Side-chain preferences of a minibinder against a NUDIX hydrolase

The target was a NUDIX hydrolase from Actinomycetes, with this sequence: MTERHPTAPAARHDAIDRLTHWPAPDPQQEQLRRELLAHITAHPDGLSKAGPPDHLTASLVVLDDARQRVLLTLHRRARAWFQFGGHIEHDDATLWHAAAREGREESGIDDLRVFPEIVHLDRHLLDGDFGTCREHLDVRFAAIAPPGSVPDVSTESLDVRWWPVDALPSGSRDDLTPLVMAALRLRR

The starting design was a 65-residue minibinder: MTNDEMEEVLERIEAVLRAEIKRLRDEIVATSDGEERARLERELEAVQKRGFAVYELQEEVKARM

Co-folded model of the target and the binder:
Amino acid sequence: MTERHPTAPAARHDAIDRLTHWPAPDPQQEQLRRELLAHITAHPDGLSKAGPPDHLTASLVVLDDARQRVLLTLHRRARAWFQFGGHIEHDDATLWHAAAREGREESGIDDLRVFPEIVHLDRHLLDGDFGTCREHLDVRFAAIAPPGSVPDVSTESLDVRWWPVDALPSGSRDDLTPLVMAALRLRR
Amino acid sequence: MTNDEMEEVLERIEAVLRAEIKRLRDEIVATSDGEERARLERELEAVQKRGFAVYELQEEVKARM
Repeated sequence: MTERHPTAPAARHDAIDRLTHWPAPDPQQEQLRRELLAHITAHPDGLSKAGPPDHLTASLVVLDDARQRVLLTLHRRARAWFQFGGHIEHDDATLWHAAAREGREESGIDDLRVFPEIVHLDRHLLDGDFGTCREHLDVRFAAIAPPGSVPDVSTESLDVRWWPVDALPSGSRDDLTPLVMAALRLRR
Repeated sequence: MTNDEMEEVLERIEAVLRAEIKRLRDEIVATSDGEERARLERELEAVQKRGFAVYELQEEVKARM
């Protein structure tokens, strides 16, 4: 008996409010906003890994202080470079808190300045053996690392490394460039 | 060797690979010579590929349990 009846996490109310009021920058992002909002409205447990196989995740793209480099993690399972991110936990009060927690945990940089606004949305099917997860509905935030920040690798990754924003690693997913560009448009 | 013992060995190998990745990254930052940096980058990529192979073995061991 591993099935649970999850309560709606505190972050669900934040997710509904945030997605409702987010001014999507183009028609594709507006469609994703509507899809994610519809999903969490239909599923009270839609932010929980233990809930539906399609569920929300939170992620964080980290730029250096000069906004010339992006910090990426080399995932062992995916064999590719990604922004930081993961599942929303019960103790996360908001999507922002989930993204900030993942960024700090995976980068080893505690004093990230995390911007309050959603910068990008994505959804993608998960291939292979990702346990019970079938699709991640990803809500993305951005942060600035203090000057001279040195990352430290978490157990989920083989490496964490700075990359020029205009020379992203080969083999990255095609959603990474739009994410980095969206983050670069943020005001200071 | 039991699955638990194999898992422990793979974890130790992964730790060695992570330490090597960190060392190579630190050396790349410290070097000013373009040819030496390129050599170190190739070595770093090779170690990362070994890391993917170790991960695949860890997953296979978990699947037997």

All structures and binding outcomes described here were computed predictions, with no experimental support.

Applied to the starting design, Y55I in helix 2 was predicted to disfavor binding. The binder's tyrosine had lain against target R76 and R77 and formed a hydrogen bond to R77. The variant could not be placed reliably on the target, but isoleucine has neither the ring nor the hydroxyl, and their loss was a plausible cause. The starting design remained the running best.

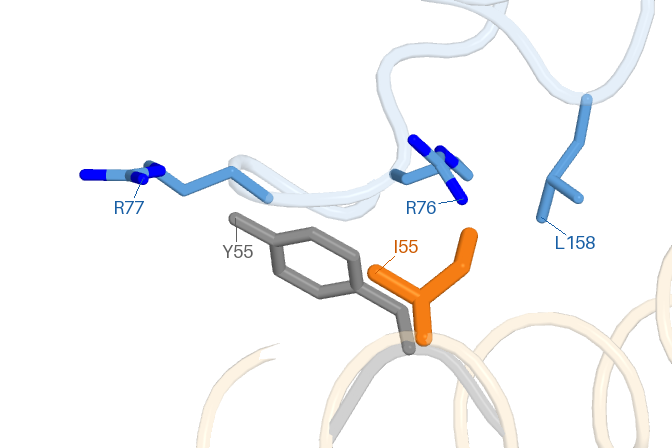
Y55I laid onto the earlier design's pose, with the old side chain in gray, the new one in orange and target R76, R77 and L158 in blue. The close-ups each come from a single predicted structure, whose polar contacts are dashed; the discussion ignores those that don't recur across predictions.

Introducing Q48H in helix 2 gave much tighter predicted binding. Glutamine had touched target L74 and hydrogen-bonded to D159. Histidine kept both interactions and also packed against target W81, L158 and D159, while binder L44 gained a contact with target R161. The flat ring probably filled this partly hydrophobic site better while still offering a polar partner to the aspartate. This design became the running best, and H48 was carried forward.

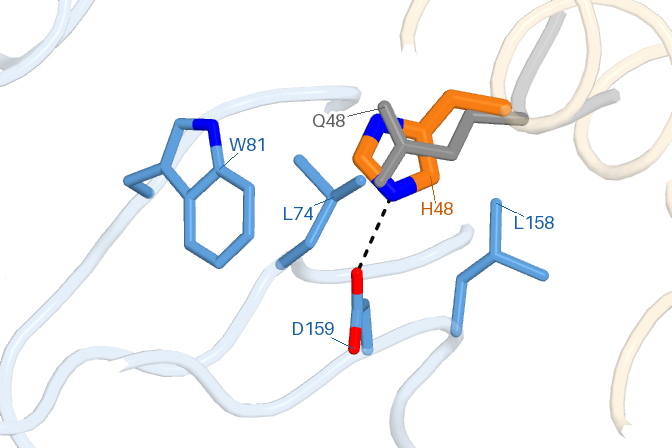
Q48H with target L74, W81, L158 and D159.

Carrying Y55K, the design was expected to bind far more weakly than the running best. Tyrosine had rested on target R76 and R77, whereas lysine packed only against R76 and brought its positive charge close to R77. Repulsion may therefore have compounded the loss of the ring, and the swap was dropped.

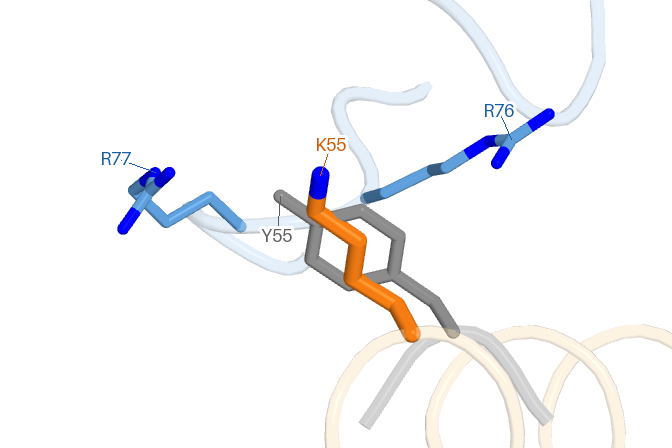
Y55K beside target R76 and R77.

With I21R in place in helix 1, modelled binding was much weaker than for the running best. Isoleucine had sat against target L158 and D159, and no dependable pose emerged for the arginine variant. A long, charged side chain presumably suited this close packing poorly, despite the nearby aspartate. The binder kept I21.

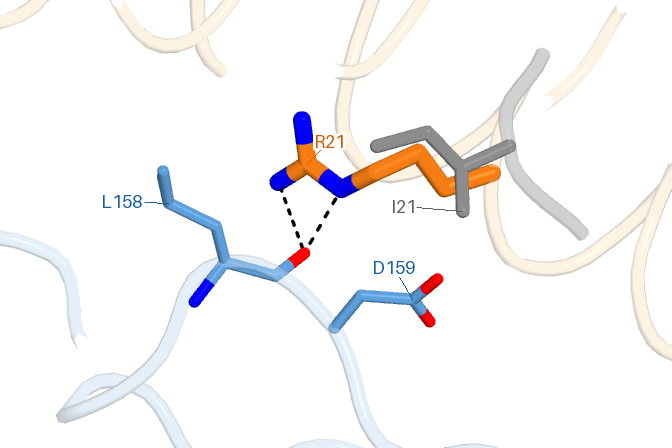
I21R near target L158 and D159.

The predicted interface for F52I, in helix 2, was far worse than that of the running best. Phenylalanine had reached target L74, R79 and L158, but isoleucine reached only the latter two, and binder I21 also lost touch with target L158. The smaller, branched side chain apparently could not span the same surface, so phenylalanine stayed.

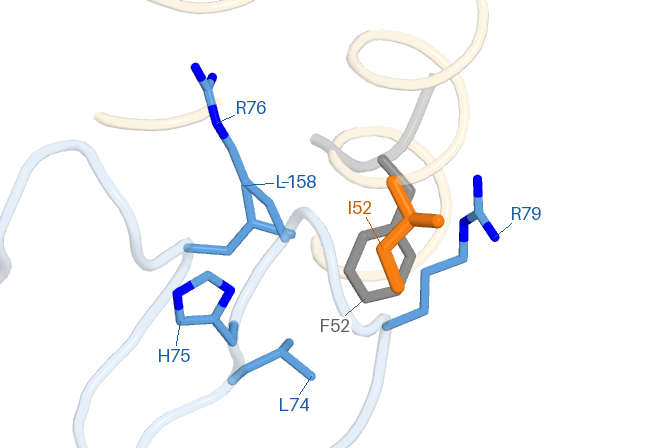
F52I with target L74, H75, R76, R79 and L158.

By the model's reckoning, the E14D variant was a stronger binder than the running best. Both acids formed a salt bridge from helix 1 to target R76, and the other change was the loss of a hydrogen bond from binder R18 to the backbone of target S157. These contacts did not explain the gain, although the shorter aspartate may have held the bridge with less flexibility. The design containing D14 and H48 became the running best.

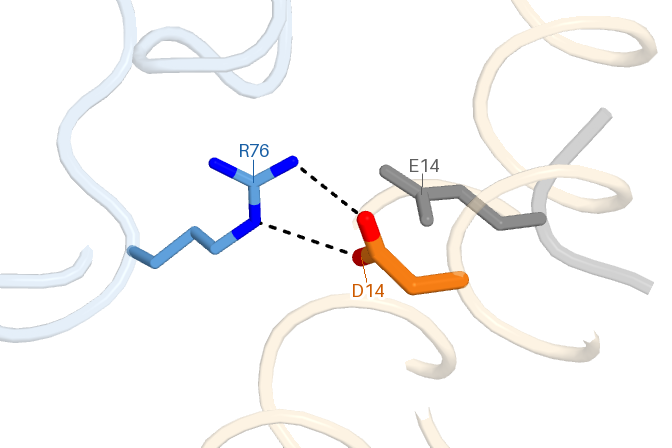
E14D beside target R76.

Applied to this new running best, F52V strongly disfavored binding in the prediction and was discarded. The binder's ring had contacted target L74, R76, R79 and L158. The variant's placement was uncertain, but valine, smaller even than isoleucine, was probably unable to cover that patch.

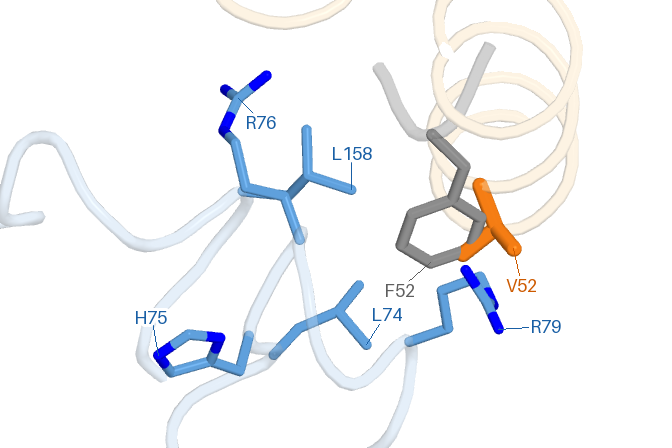
F52V with target L74, H75, R76, R79 and L158.

When E56D was introduced in helix 2, predicted binding held steady. Aspartate preserved the salt bridge that glutamate had made with target R79, suggesting that this pairing tolerated either length of acid. The running best retained E56.

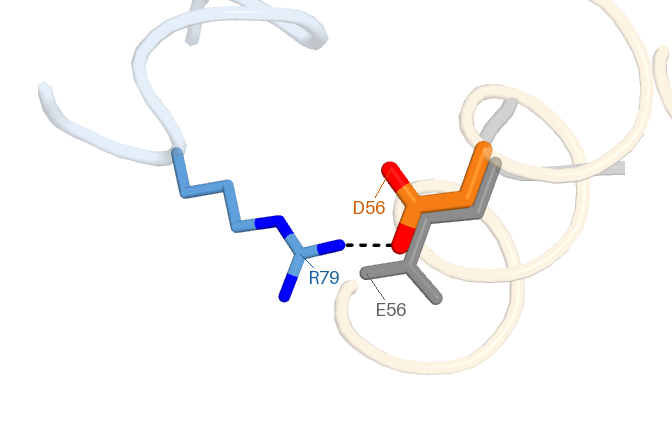
E56D beside target R79.

Carrying T2S, the design was expected to bind much as the running best did. This position lay in a loop at the binder's amino terminus, where neither threonine nor serine made a persistent contact with the target. Losing a methyl group there seemed to matter little, and the swap was not kept.

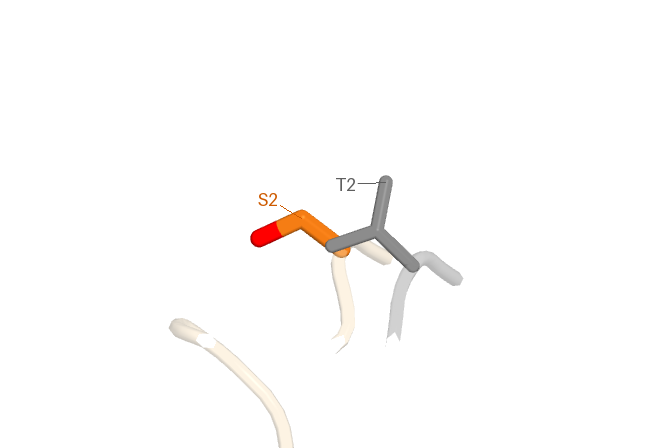
T2S, with no target residue near enough to be drawn.

With H48N in place, computed binding was far weaker than for the running best. Histidine had packed against target L74, W81 and D159 and hydrogen-bonded to the aspartate, while the variant gave no trustworthy pose. Asparagine can also form hydrogen bonds, but like glutamine it fared much worse than histidine, which pointed to the ring's shape and packing surface as the likely advantage. The binder retained H48.

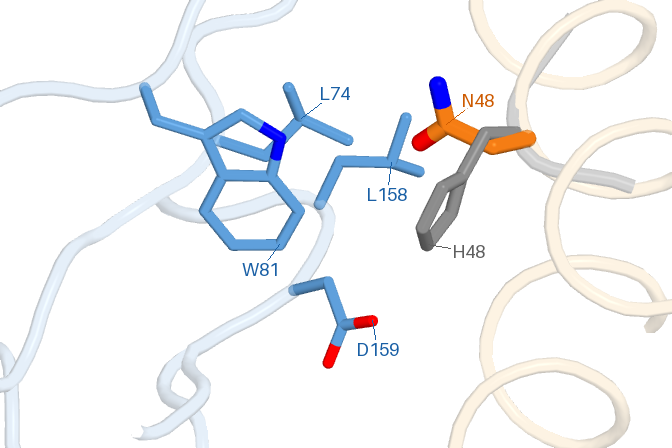
H48N laid onto the earlier design's pose, with target L74, W81, L158 and D159.

The modelled interface for R18Q, in helix 1, was about equal to that of the running best. Arginine had leaned on target T155 while sitting near the like charge of target R76. Glutamine instead formed a hydrogen bond to the backbone of target L158. That bond and the relief of repulsion may have balanced the lost packing, and the running best was unchanged.

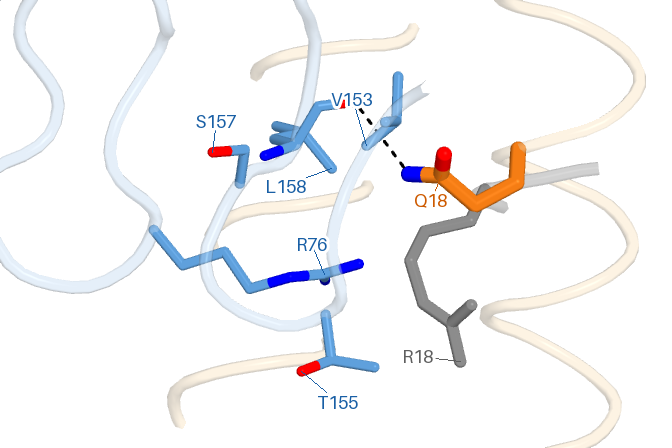
R18Q with target R76, V153, T155, S157 and L158.

The model judged the F52Q variant a much weaker binder than the running best. Glutamine maintained the contacts with target R79 and L158 but gave up those with L74 and R76. Elsewhere, binder I21 no longer packed against target L158, nor binder R25 against target R161. A flexible, polar side chain appeared to be a poor substitute for the broad hydrophobic ring, and the swap was set aside.

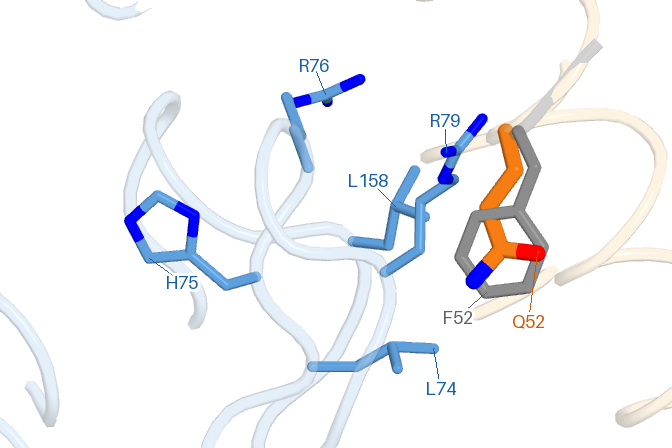
F52Q with target L74, H75, R76, R79 and L158.

Applied to the running best, E41T in helix 2 was predicted to disfavor binding heavily. Glutamate had formed a salt bridge with target R161. No reliable arrangement was found for the variant, but a short, neutral threonine could not have supplied the same charge pairing, which probably accounted for the decline. Glutamate was retained.

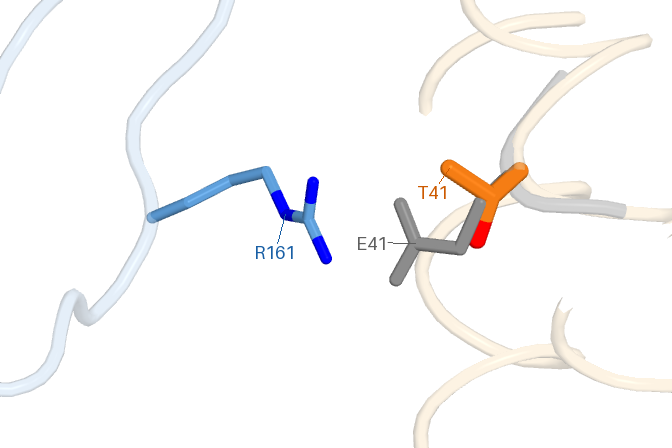
E41T laid onto the earlier design's pose, beside target R161.

Introducing E41R led to much looser predicted binding than for the running best, and it was not adopted. The new contacts again could not be established. The swap removed the acidic partner of target R161 and may have added repulsion, although the threonine result suggested that losing the acid was already costly.

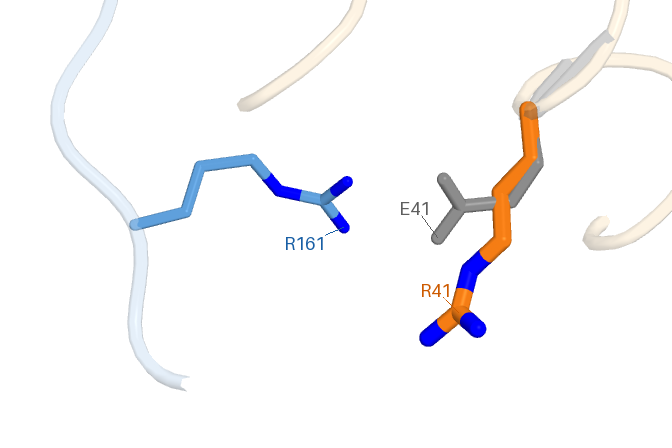
E41R laid onto the earlier design's pose, beside target R161.

Carrying V47S, the design was predicted to be little different from the running best. Although this helix 2 position adjoined binder H48, neither valine nor serine engaged the target consistently, which probably explained why a more polar residue was tolerated. Valine stayed in place.

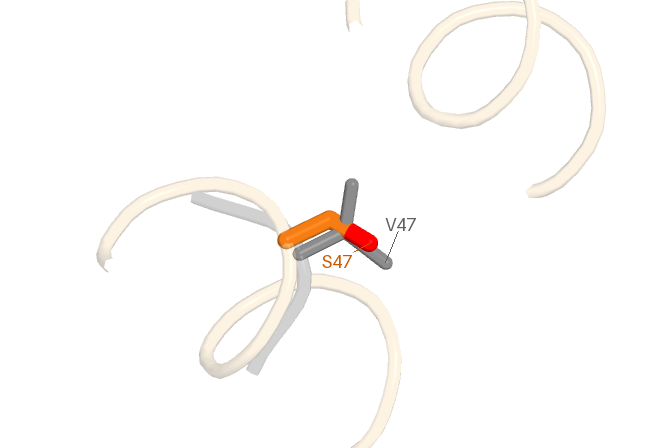
V47S, with no target residue near enough to be drawn.

With G51S in place in helix 2, modelled binding was much weaker than for the running best. Glycine had only grazed target L158, whereas serine packed against it. Binder R18 and R25 gained hydrogen bonds to the backbones of target S157 and P151, respectively, and R25 shifted its packing from target R161 to D159. Binder E59 lost its salt bridge with target R77. These scattered changes suggested that even a small side chain nudged the binder into a less favorable fit, and glycine was kept.

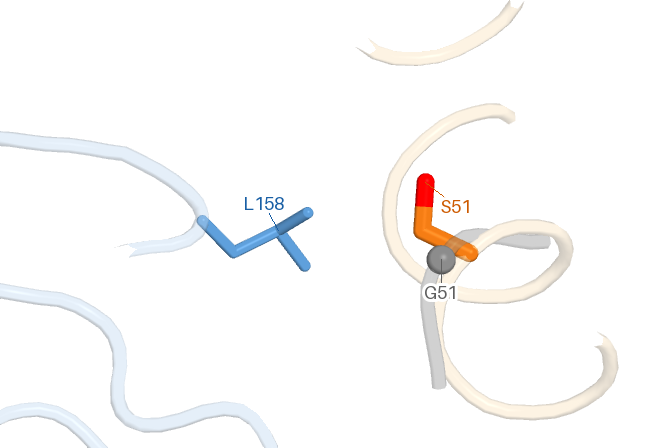
G51S beside target L158.

The computed interface for F52N was far poorer than that of the running best, and the swap was rejected. Phenylalanine had spanned target L74, R76, R79 and L158, while the asparagine variant could not be positioned with any certainty. Since polar and aliphatic replacements had all fared badly, the size and flat face of the ring seemed to matter beyond hydrophobicity alone.

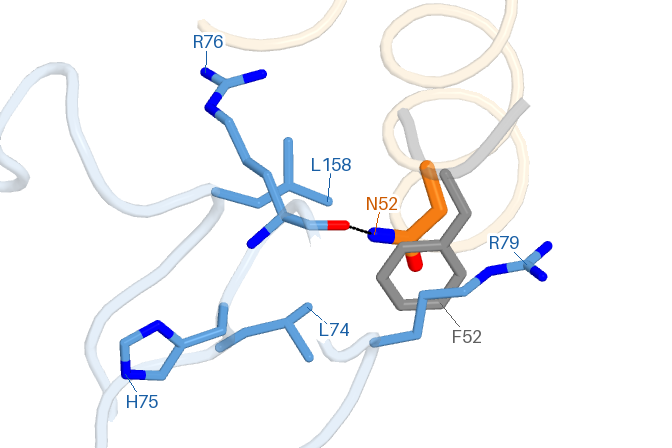
F52N with target L74, H75, R76, R79 and L158.

The best design overall combined Q48H and E14D, had a confidently modelled interface and was predicted to bind far better than the start. Its sequence was: MTNDEMEEVLERIDAVLRAEIKRLRDEIVATSDGEERARLERELEAVHKRGFAVYELQEEVKARM

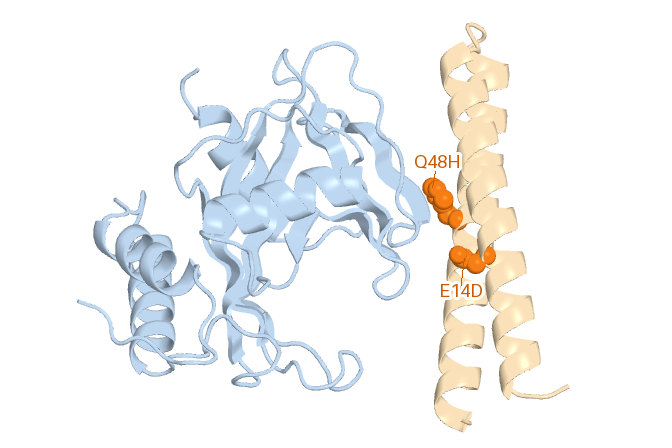
The whole final complex, with the target in pale blue, the binder in pale orange and the side chains changed by E14D and Q48H as orange spheres.

Taken together, the predictions favored a binder that presented three rings from helix 2. Histidine at position 48 combined packing on target L74 and W81 with a hydrogen bond to D159. Phenylalanine at 52 covered target L74, R76, R79 and L158, and tyrosine at 55 lay along target R76 and R77. Beside these, the models preferred hydrophobic isoleucine to arginine at binder position 21, and glycine to serine at 51, both close to target L158.

Around this core, the favored design met the target's arginines with acids, pairing binder D14, E41, E56 and E59 with target R76, R161, R79 and R77, respectively. Aspartate was preferred at binder position 14, and either acid served at 56. Binder R25 added a bridge to target D159, although neither it nor E59 was varied. Binder positions 2, 18 and 47 each tolerated the one alternative tried. For predicted binding, the changes to avoid were replacing the rings with aliphatic or amide side chains, removing the acid at binder position 41, adding bulk at 51, and placing a positive charge at 21, 41 or 55.